Biochemist: What is the target, and where does the binder sit?

Structural biologist: It is a Rieske domain-containing protein from Sphingobacteriaceae. A 78-residue minibinder lays two helices across a site of strands and loops that mixes hydrophobic side chains with polar groups. All structures and binding effects here are predictions, and experiments might disagree.

Biochemist: The target sequence is MRKLAAVVLLSICIISCGKQRDVVPYVRVNRIIQKSDIRFSEGTGVIFENGIGVAGIIVYRRPDGNYVAYDQCSSYQPEKLCKVVLDNTGLQVEDPCSGSKFLLFDGSVVKGPAERMLRQYTVVETQYEIQITN

The starting binder is SEEEIRIYKRFLRALKRNKVETKRRLKEAQREAKRSGGGSEKIQREIKMLKRRLKKLKRMIKNAKRLVKEAEEELAAQ

The predicted pose of the binder on its target:
């Protein structure tokens, strides 16, 4: 019974460890931005800020009026810290290191090799401000 | 790829739904402003915001259609 239990426990650990190797690491984020920030009125309403999070943050005002925020770090081989860049449509970002593409609308993968969404941050909205946090 | 095309088409449909709703809200705000003799400053700010949003949605739809077309051409060339 001890040998069977040890095999099951070991198998569970291996599966769990494999899933976490391809994730953007945790870094605490707390950033406040005014809803009146002119950068939300330019282009498709996306803001890139460096020096916050793992590789910088993206803050996007969706056309439905909701705000979403992501890390700039690609989800593909995130230890390489490759930053995604806005494409010429303003609707998606591309990891120039791998060619992976992600929609700004929800951070989802459009084109591999990335298989996971961009690291998403919580956005707390008040009357005049948003707070990007985790 | 076929998955890429499917994702872009789903996104395009979502943009078109948002455009329809934005147009509806704009018409409603404009009618409210008319009933109250030009409306309050709040109503006028909402009308301006909805007009800006509609303009952005029209541009985003045009670009999303281009993404669909380019992805379809890429697949056909394989």
């Amino acid at each position: 019974m001890r040998k069977l239990a040890a095999v099951v426990l070991l198998s569970i650990c291996i599966i769990s460890c494999g899933k976490q190797r391809d994730v953007v690491p945790y870094v605490r984020v707390n950033r406040i931005i005014q809803k009146s920030d002119i950068r939300f009125s330019e282009g498709t309403g996306v803001i890139f800020e460096n020096g916050i999070g793992v590789a910088g943050i993206i803050v996007y005002r969706r056309p439905d009026g909701n705000y979403v925020a992501y890390d700039q770090c690609s989800s593909y081989q995130p230890e390489k810290l490759c930053k995604v860049v806005l494409d010429n449509t303003g609707l998606q970002v591309e990891d120039p290191c791998s060619g992976s593409k992600f929609l700004l609308f929800d951070g989802s993968v459009v084109k591999g090799p990335a298989e996971r969404m961009l690291r998403q941050y919580t956005v707390v909205e008040t009357q005049y401000e948003i707070q990007i946090t985790n | 790829s076929e998955e890429e095309i499917r994702i872009y088409k789903r996104f395009l449909r979502a943009l078109k739904r948002n455009k329809v709703e934005t147009k509806r809200r704009l018409k409603e705000a404009q009618r409210e402003a008319k009933r109250s003799g030009g409306g309050s400053e709040k109503i006028q700010r909402e009308i301006k915001m909805l007009k800006r949003r509609l303009k952005k949605l029209k541009r985003m739809i045009k670009n999303a259609k281009r993404l669909v077309k380019e992805a379809e051409e890429e697949l056909a060339a394989q």

What are binder edits Tyr8 to Leu and Leu15 to Gly likely to do to binding?

Structural biologist: Likely diminish it greatly. No reliable pose emerges. Tyr8 normally hydrogen-bonds to target Gln92 and rests against target Val110, while Leu15 has no stable contact. Glycine may weaken the first helix, but the two effects can't be separated.

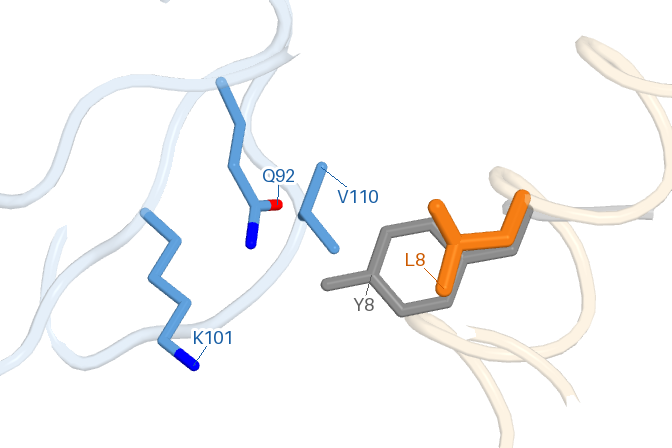
Tyr8 to Leu overlaid on the earlier pose, with the old side chain gray, the new orange, and target Gln92, Lys101 and Val110 blue. Here and below, any dashes link polar atoms that lie close in one sampled model; some don't hold up in repeat predictions, and the text doesn't count them.

Biochemist: Suppose someone changes Lys56 to Asn and Leu67 to Thr. Is that an upgrade?

Structural biologist: No, a large predicted downgrade, with uncertain docking. Lys56 only grazes target Arg61, but Leu67 covers target Thr89, Leu91 and Gln92. Smaller, polar threonine plausibly covers them poorly.

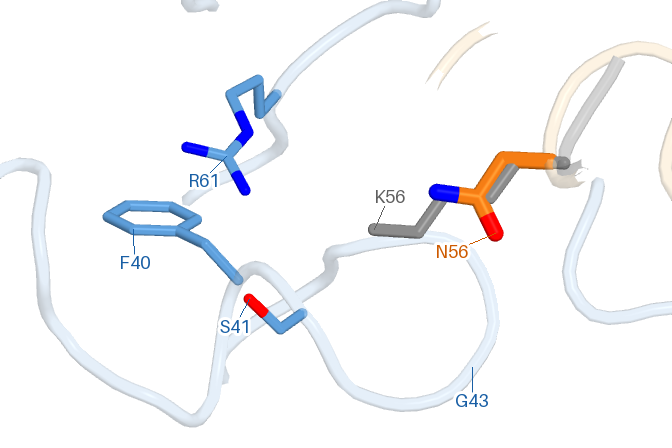
Lys56 to Asn on the earlier pose, near target Phe40, Ser41 and Arg61.

Biochemist: Do Lys56 to Met and Ala64 to Leu make a better binder?

Structural biologist: No, a far worse one is predicted, with no dependable placement. The binder's Ala64 just brushes target Leu91, so leucine may lack room; losing lysine's charge could also matter.

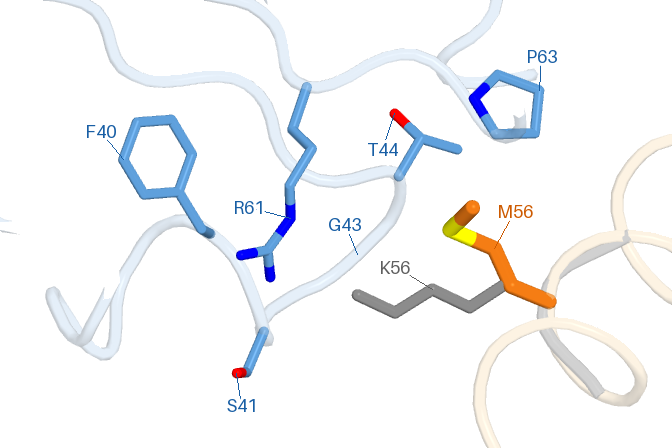
Lys56 to Met on the earlier pose, near target Thr44, Arg61 and Pro63.

Biochemist: Where does the candidate with Ile7 to Val and Asn18 to His stand?

Structural biologist: Ahead of the start in predicted binding, so it becomes the current lead. Val7 keeps isoleucine's contact with target Val110. Whereas Asn18 hardly reaches target Asp64, His18 lies against both it and target Phe105. That added coverage may help, though neither edit is isolated.

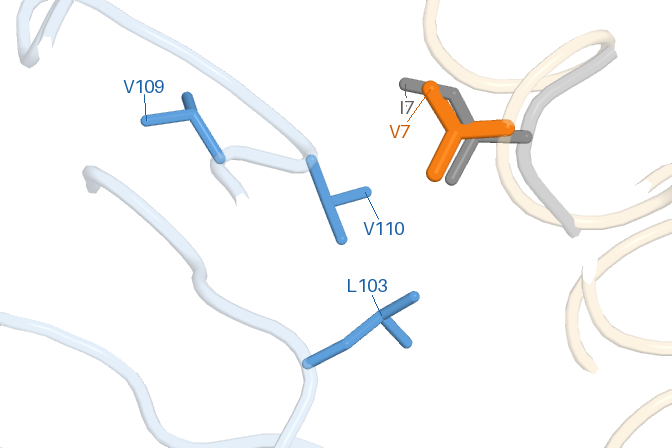
Ile7 to Val beside target Leu103, Val109 and Val110.

Biochemist: Were the current lead to carry Lys56 to Arg, how would it fare?

Structural biologist: Likely better, and the edit is kept. In the current lead, Lys56 hydrogen-bonds to the backbone of target Thr44 and Arg61. Arginine retains those bonds and adds one to target Tyr60, probably because its broad guanidinium group donates in several directions.

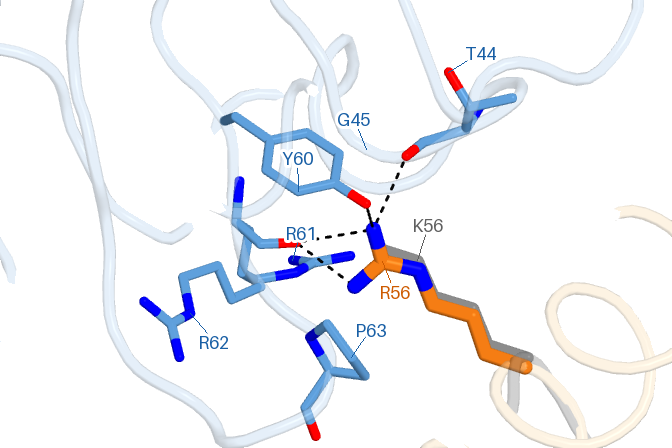
Lys56 to Arg beside target Thr44, Tyr60 and Arg61.

Biochemist: Do Phe11 to Leu and His18 to Gln reduce affinity?

Structural biologist: No, they raise predicted affinity, and both join the current lead. Leu11 meets the same hydrophobic patch as phenylalanine: target Leu91, Leu103 and Phe105. Gln18 preserves histidine's packing while its amide hydrogen-bonds to target Asp64, both side chain and backbone. Elsewhere, binder Arg10 gains a salt bridge to target Asp106 and a hydrogen bond to target Ser108, and binder Ala14 meets target Phe105. Together the edits may seat the first helix better.

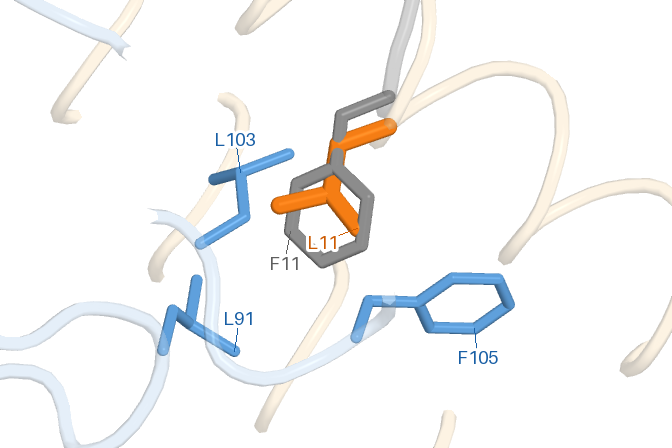
Phe11 to Leu beside target Leu91, Leu103 and Phe105.

Biochemist: What's Met60 to Ala likely to do?

Structural biologist: Likely nothing, so methionine stays. Alanine still touches target Pro63 but loses target Leu91. Binder Leu15 gains contact with that proline, while binder Gln18 and Arg53 each lose a bond to the target backbone. Methionine's bulk seems dispensable.

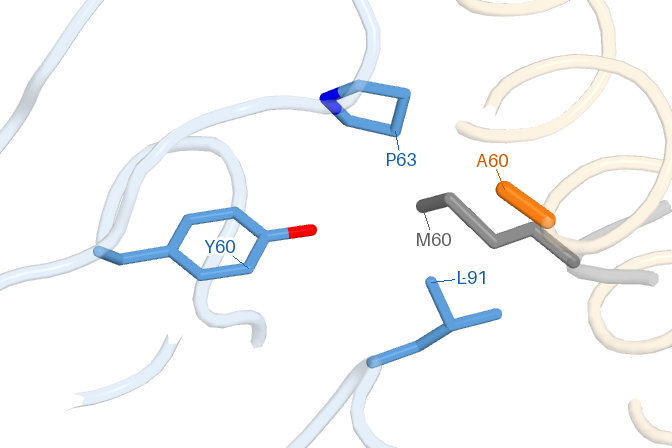
Met60 to Ala beside target Tyr60, Pro63 and Leu91.

Biochemist: Would changing Glu4 to Asn and Arg53 to Lys be an upgrade?

Structural biologist: No, a predicted downgrade. Asn4 stays against target Val110 and adds a bond to its backbone, but binder Val7 loses its packing. Arg53 grips the backbone of target Pro63 and Asp64; lysine bonds only to the proline, suggesting that charge alone may not suffice.

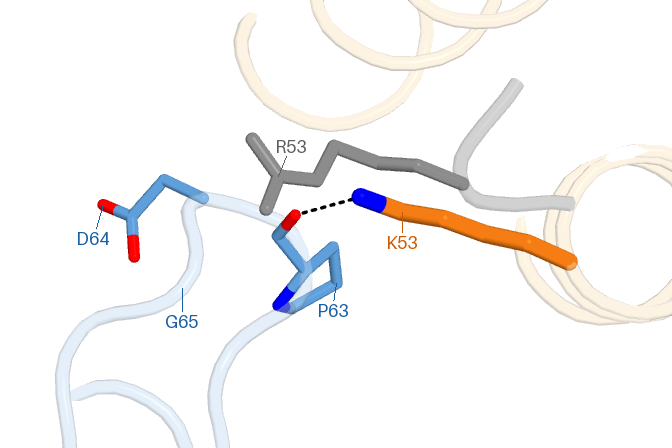
Arg53 to Lys beside target Pro63, Asp64 and Gly65.

Biochemist: Do Tyr8 to Thr and Ala64 to Trp improve the binder?

Structural biologist: No, it is predicted to be much worse, without a trustworthy pose. Threonine removes a ring that lies against target Gln92, Leu103 and Val110, while tryptophan may crowd target Leu91.

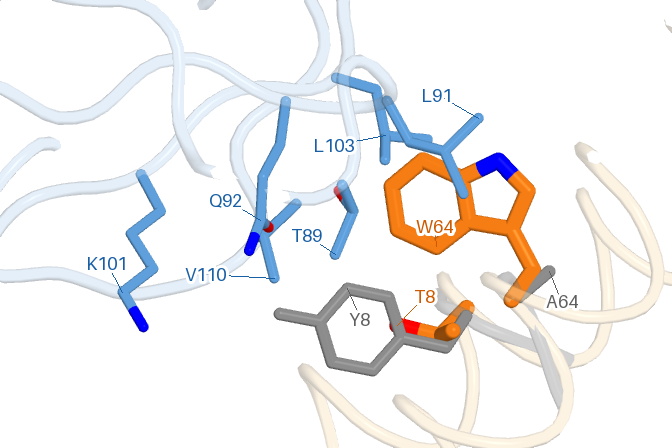
Tyr8 to Thr and Ala64 to Trp on the earlier pose, near target Leu91, Gln92 and Val110.

Biochemist: Where does Glu4 to Ala stand against the current lead?

Structural biologist: Behind it in modelled binding. Glutamate leans on target Val110; alanine scarcely reaches it, and binder Val7 loses it too. With no salt bridge involved, glutamate's reach may be part of its value.

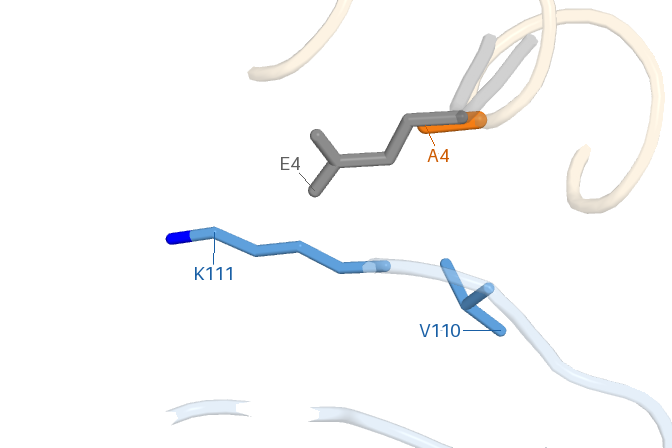
Glu4 to Ala beside target Val110 and Lys111.

Biochemist: With Leu15 to Ile and Leu57 to Met, how would the binder fare?

Structural biologist: Likely on par, so neither is kept. Ile15 largely gives up leucine's contact with target Phe105, while Met57 still covers target Pro63. Binder Arg53 and Arg56 lose that proline, though the latter gains a bond to the backbone of target Arg62, perhaps compensating.

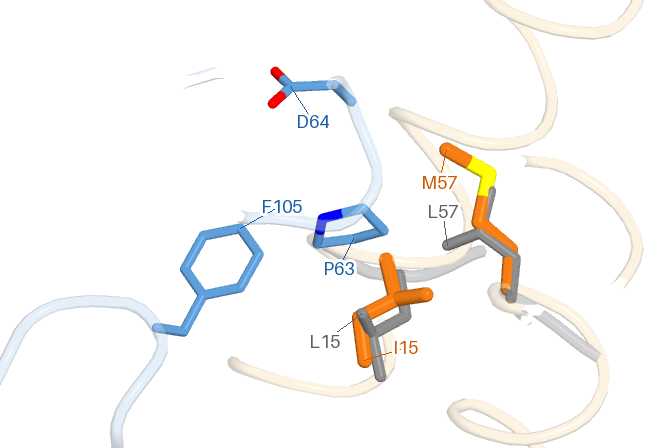
Leu57 to Met and Leu15 to Ile beside target Pro63, Asp64 and Phe105.

Biochemist: Do Glu4 to Asp and Arg56 to Tyr reduce affinity?

Structural biologist: Yes, predicted affinity falls sharply. Shorter Asp4 only skims target Val110 and Lys111. Tyr56 keeps the backbone bond to target Thr44 but loses the bonds to target Tyr60 and Arg61; one hydroxyl probably can't replace arginine's several donors.

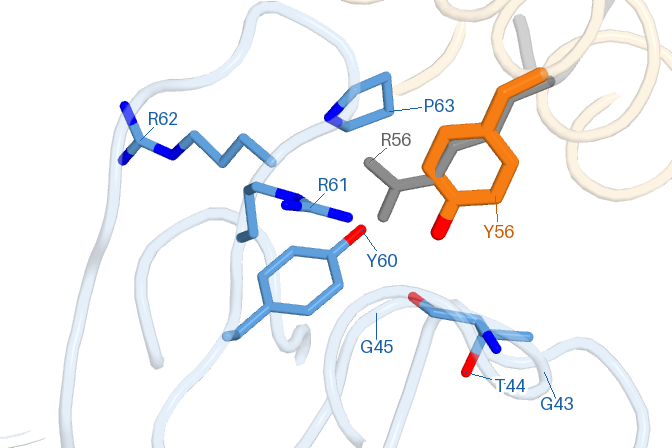
Arg56 to Tyr beside target Thr44, Tyr60 and Arg61.

Biochemist: What's Tyr8 to Ile likely to do?

Structural biologist: Likely nothing, and tyrosine stays. Isoleucine keeps target Val110 but loses target Leu103 and Gln92, hydrogen bond included, while binder Glu4 picks up target Lys111. That bond looks optional, so its loss alone probably doesn't explain the earlier setbacks.

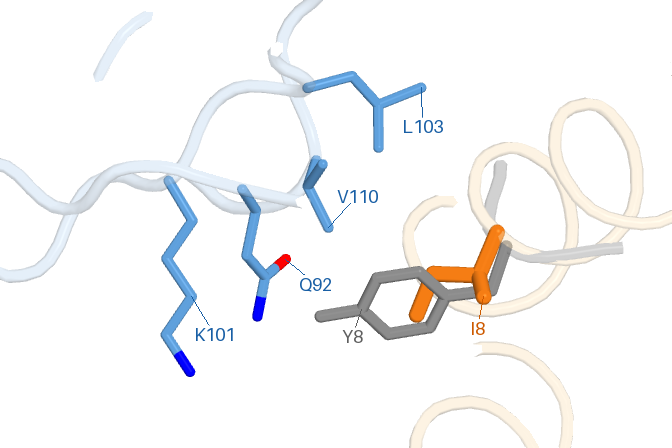
Tyr8 to Ile beside target Gln92, Leu103 and Val110.

Biochemist: Suppose someone changes Tyr8 to Phe and Arg53 to Phe. An upgrade?

Structural biologist: No, a steep predicted downgrade. Phe8 still meets target Gln92 and Val110, without the hydrogen bond. Phe53 touches target Pro63, but its ring cannot bond to that loop's backbone. Since position 8 tolerates isoleucine, losing arginine is the likelier cause.

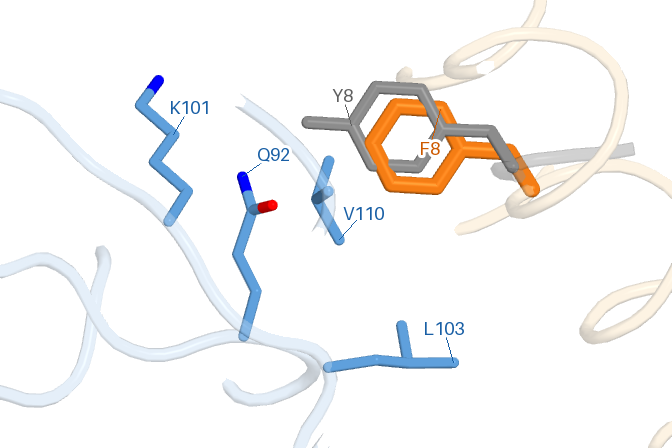
Tyr8 to Phe beside target Gln92, Leu103 and Val110.

Biochemist: Do Arg10 to Met and Arg53 to Pro make a better binder?

Structural biologist: No, a worse one is expected. Met10 forfeits the polar links to target Asp106 and Ser108. Pro53 makes no lasting contact and may distort the second helix, and binder Gln18 loses its bonds to target Asp64.

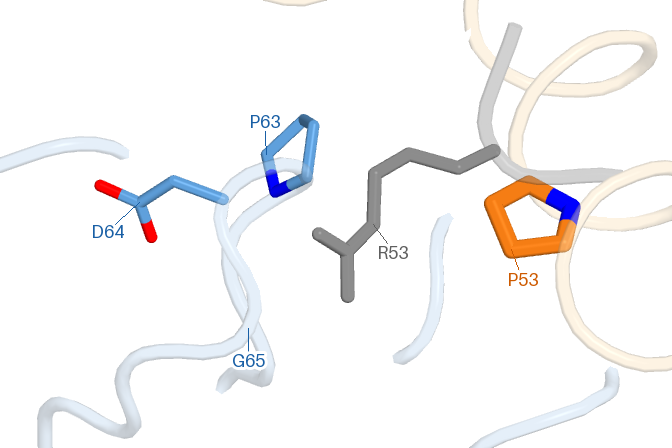
Arg53 to Pro beside target Pro63, Asp64 and Gly65.

Biochemist: Where does the candidate with Arg53 to Tyr and Ala64 to Ile stand?

Structural biologist: Far behind the current lead, by prediction. Tyr53 rests on target Asp64 and Gly65 without arginine's backbone bonds. Ile64, like alanine, only grazes target Leu91, yet binder Leu11 loses that residue and binder Asn63 loses its bond to target Thr89. The extra bulk may disturb its neighbors.

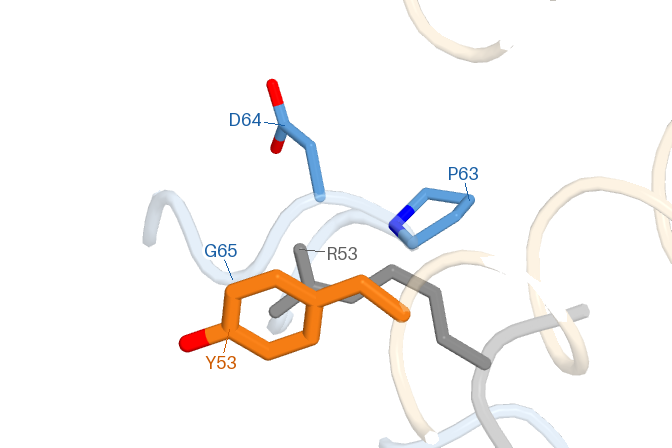
Arg53 to Tyr beside target Pro63, Asp64 and Gly65.

Biochemist: Were the binder to carry Glu4 to Leu and Glu74 to Asp, how would it fare?

Structural biologist: Likely much worse. Leu4 still meets target Val110, and Asp74 loses a marginal contact with target Lys111. The whole binder shifts, breaking its Arg10 salt bridge to target Asp106. The local contacts don't explain the shift.

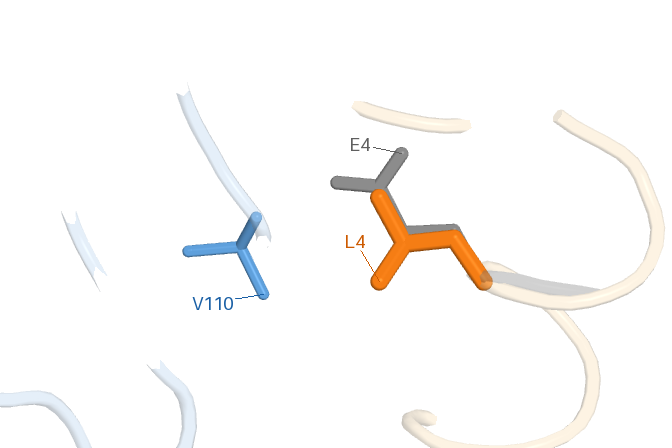
Glu4 to Leu beside target Val110, with the old binder overlaid on the new pose.

Biochemist: Do Ala14 to Ile and Gln18 to Leu reduce affinity?

Structural biologist: No, computed affinity stays about the same, and the current lead stands. Both positions still contact target Phe105. Leu18 lies against target Asp64 without glutamine's hydrogen bonds, and binder Arg53 lets go of that aspartate. Added hydrophobic surface may offset those losses.

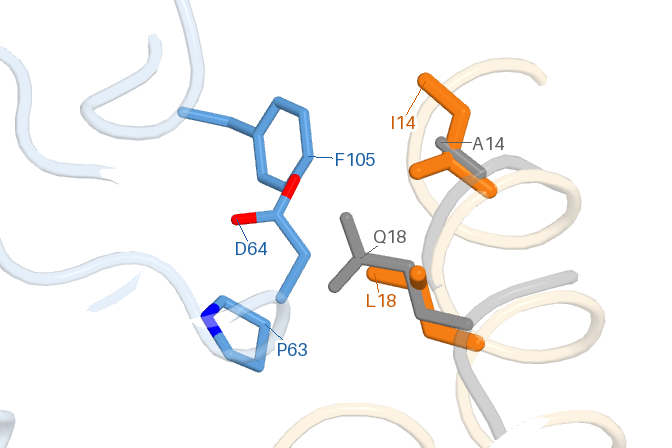
Gln18 to Leu and Ala14 to Ile beside target Pro63, Asp64 and Phe105.

Biochemist: What are Met60 to Trp and Ala64 to Phe likely to do to binding?

Structural biologist: Likely diminish it severely, leaving no convincing pose. Met60 fits against target Pro63 and Leu91, with binder Ala64 one helical turn away. Two large rings probably overfill that space.

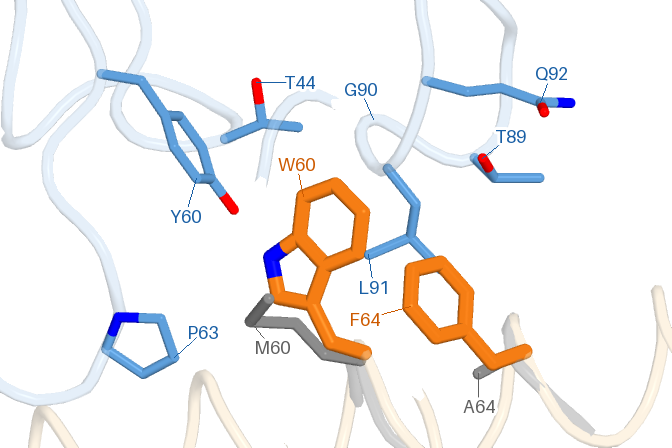
Met60 to Trp and Ala64 to Phe on the earlier pose, near target Pro63, Thr89 and Leu91.

Biochemist: Which design is best overall?

Structural biologist: The one carrying Ile7 to Val, Phe11 to Leu, Asn18 to Gln and Lys56 to Arg. It is predicted to bind far better than the start, with a confidently modelled interface. Its sequence is SEEEIRVYKRLLRALKRQKVETKRRLKEAQREAKRSGGGSEKIQREIKMLKRRLKRLKRMIKNAKRLVKEAEEELAAQ

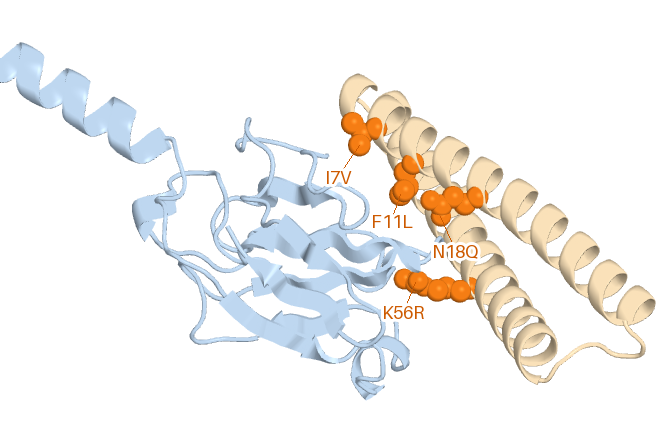
The final complex, with the target pale blue, the binder pale orange and side chains that differ from the start as orange spheres.

Biochemist: So what does this target want from a binder?

Structural biologist: The predictions favor a hydrophobic center edged with hydrogen bonds. On the first helix, Leu11 covers target Leu91, Leu103 and Phe105, while Glu4, Val7 and tyrosine or isoleucine at position 8 gather around target Val110. On the second, moderately sized hydrophobic residues at 57 and 67 cover target Pro63 and Leu91, respectively.

Around that center, they favor arginines at binder positions 53 and 56 to engage the target backbone, Arg10 facing target Asp106, and Asn63 bonding to target Thr89. Binder Gln18 suits target Asp64, though leucine does as well alongside Ile14.

They disfavor shrinking binder Glu4 to alanine. Replacing any of those arginines or enlarging binder Ala64 also looks best avoided, although that evidence comes entirely from paired edits.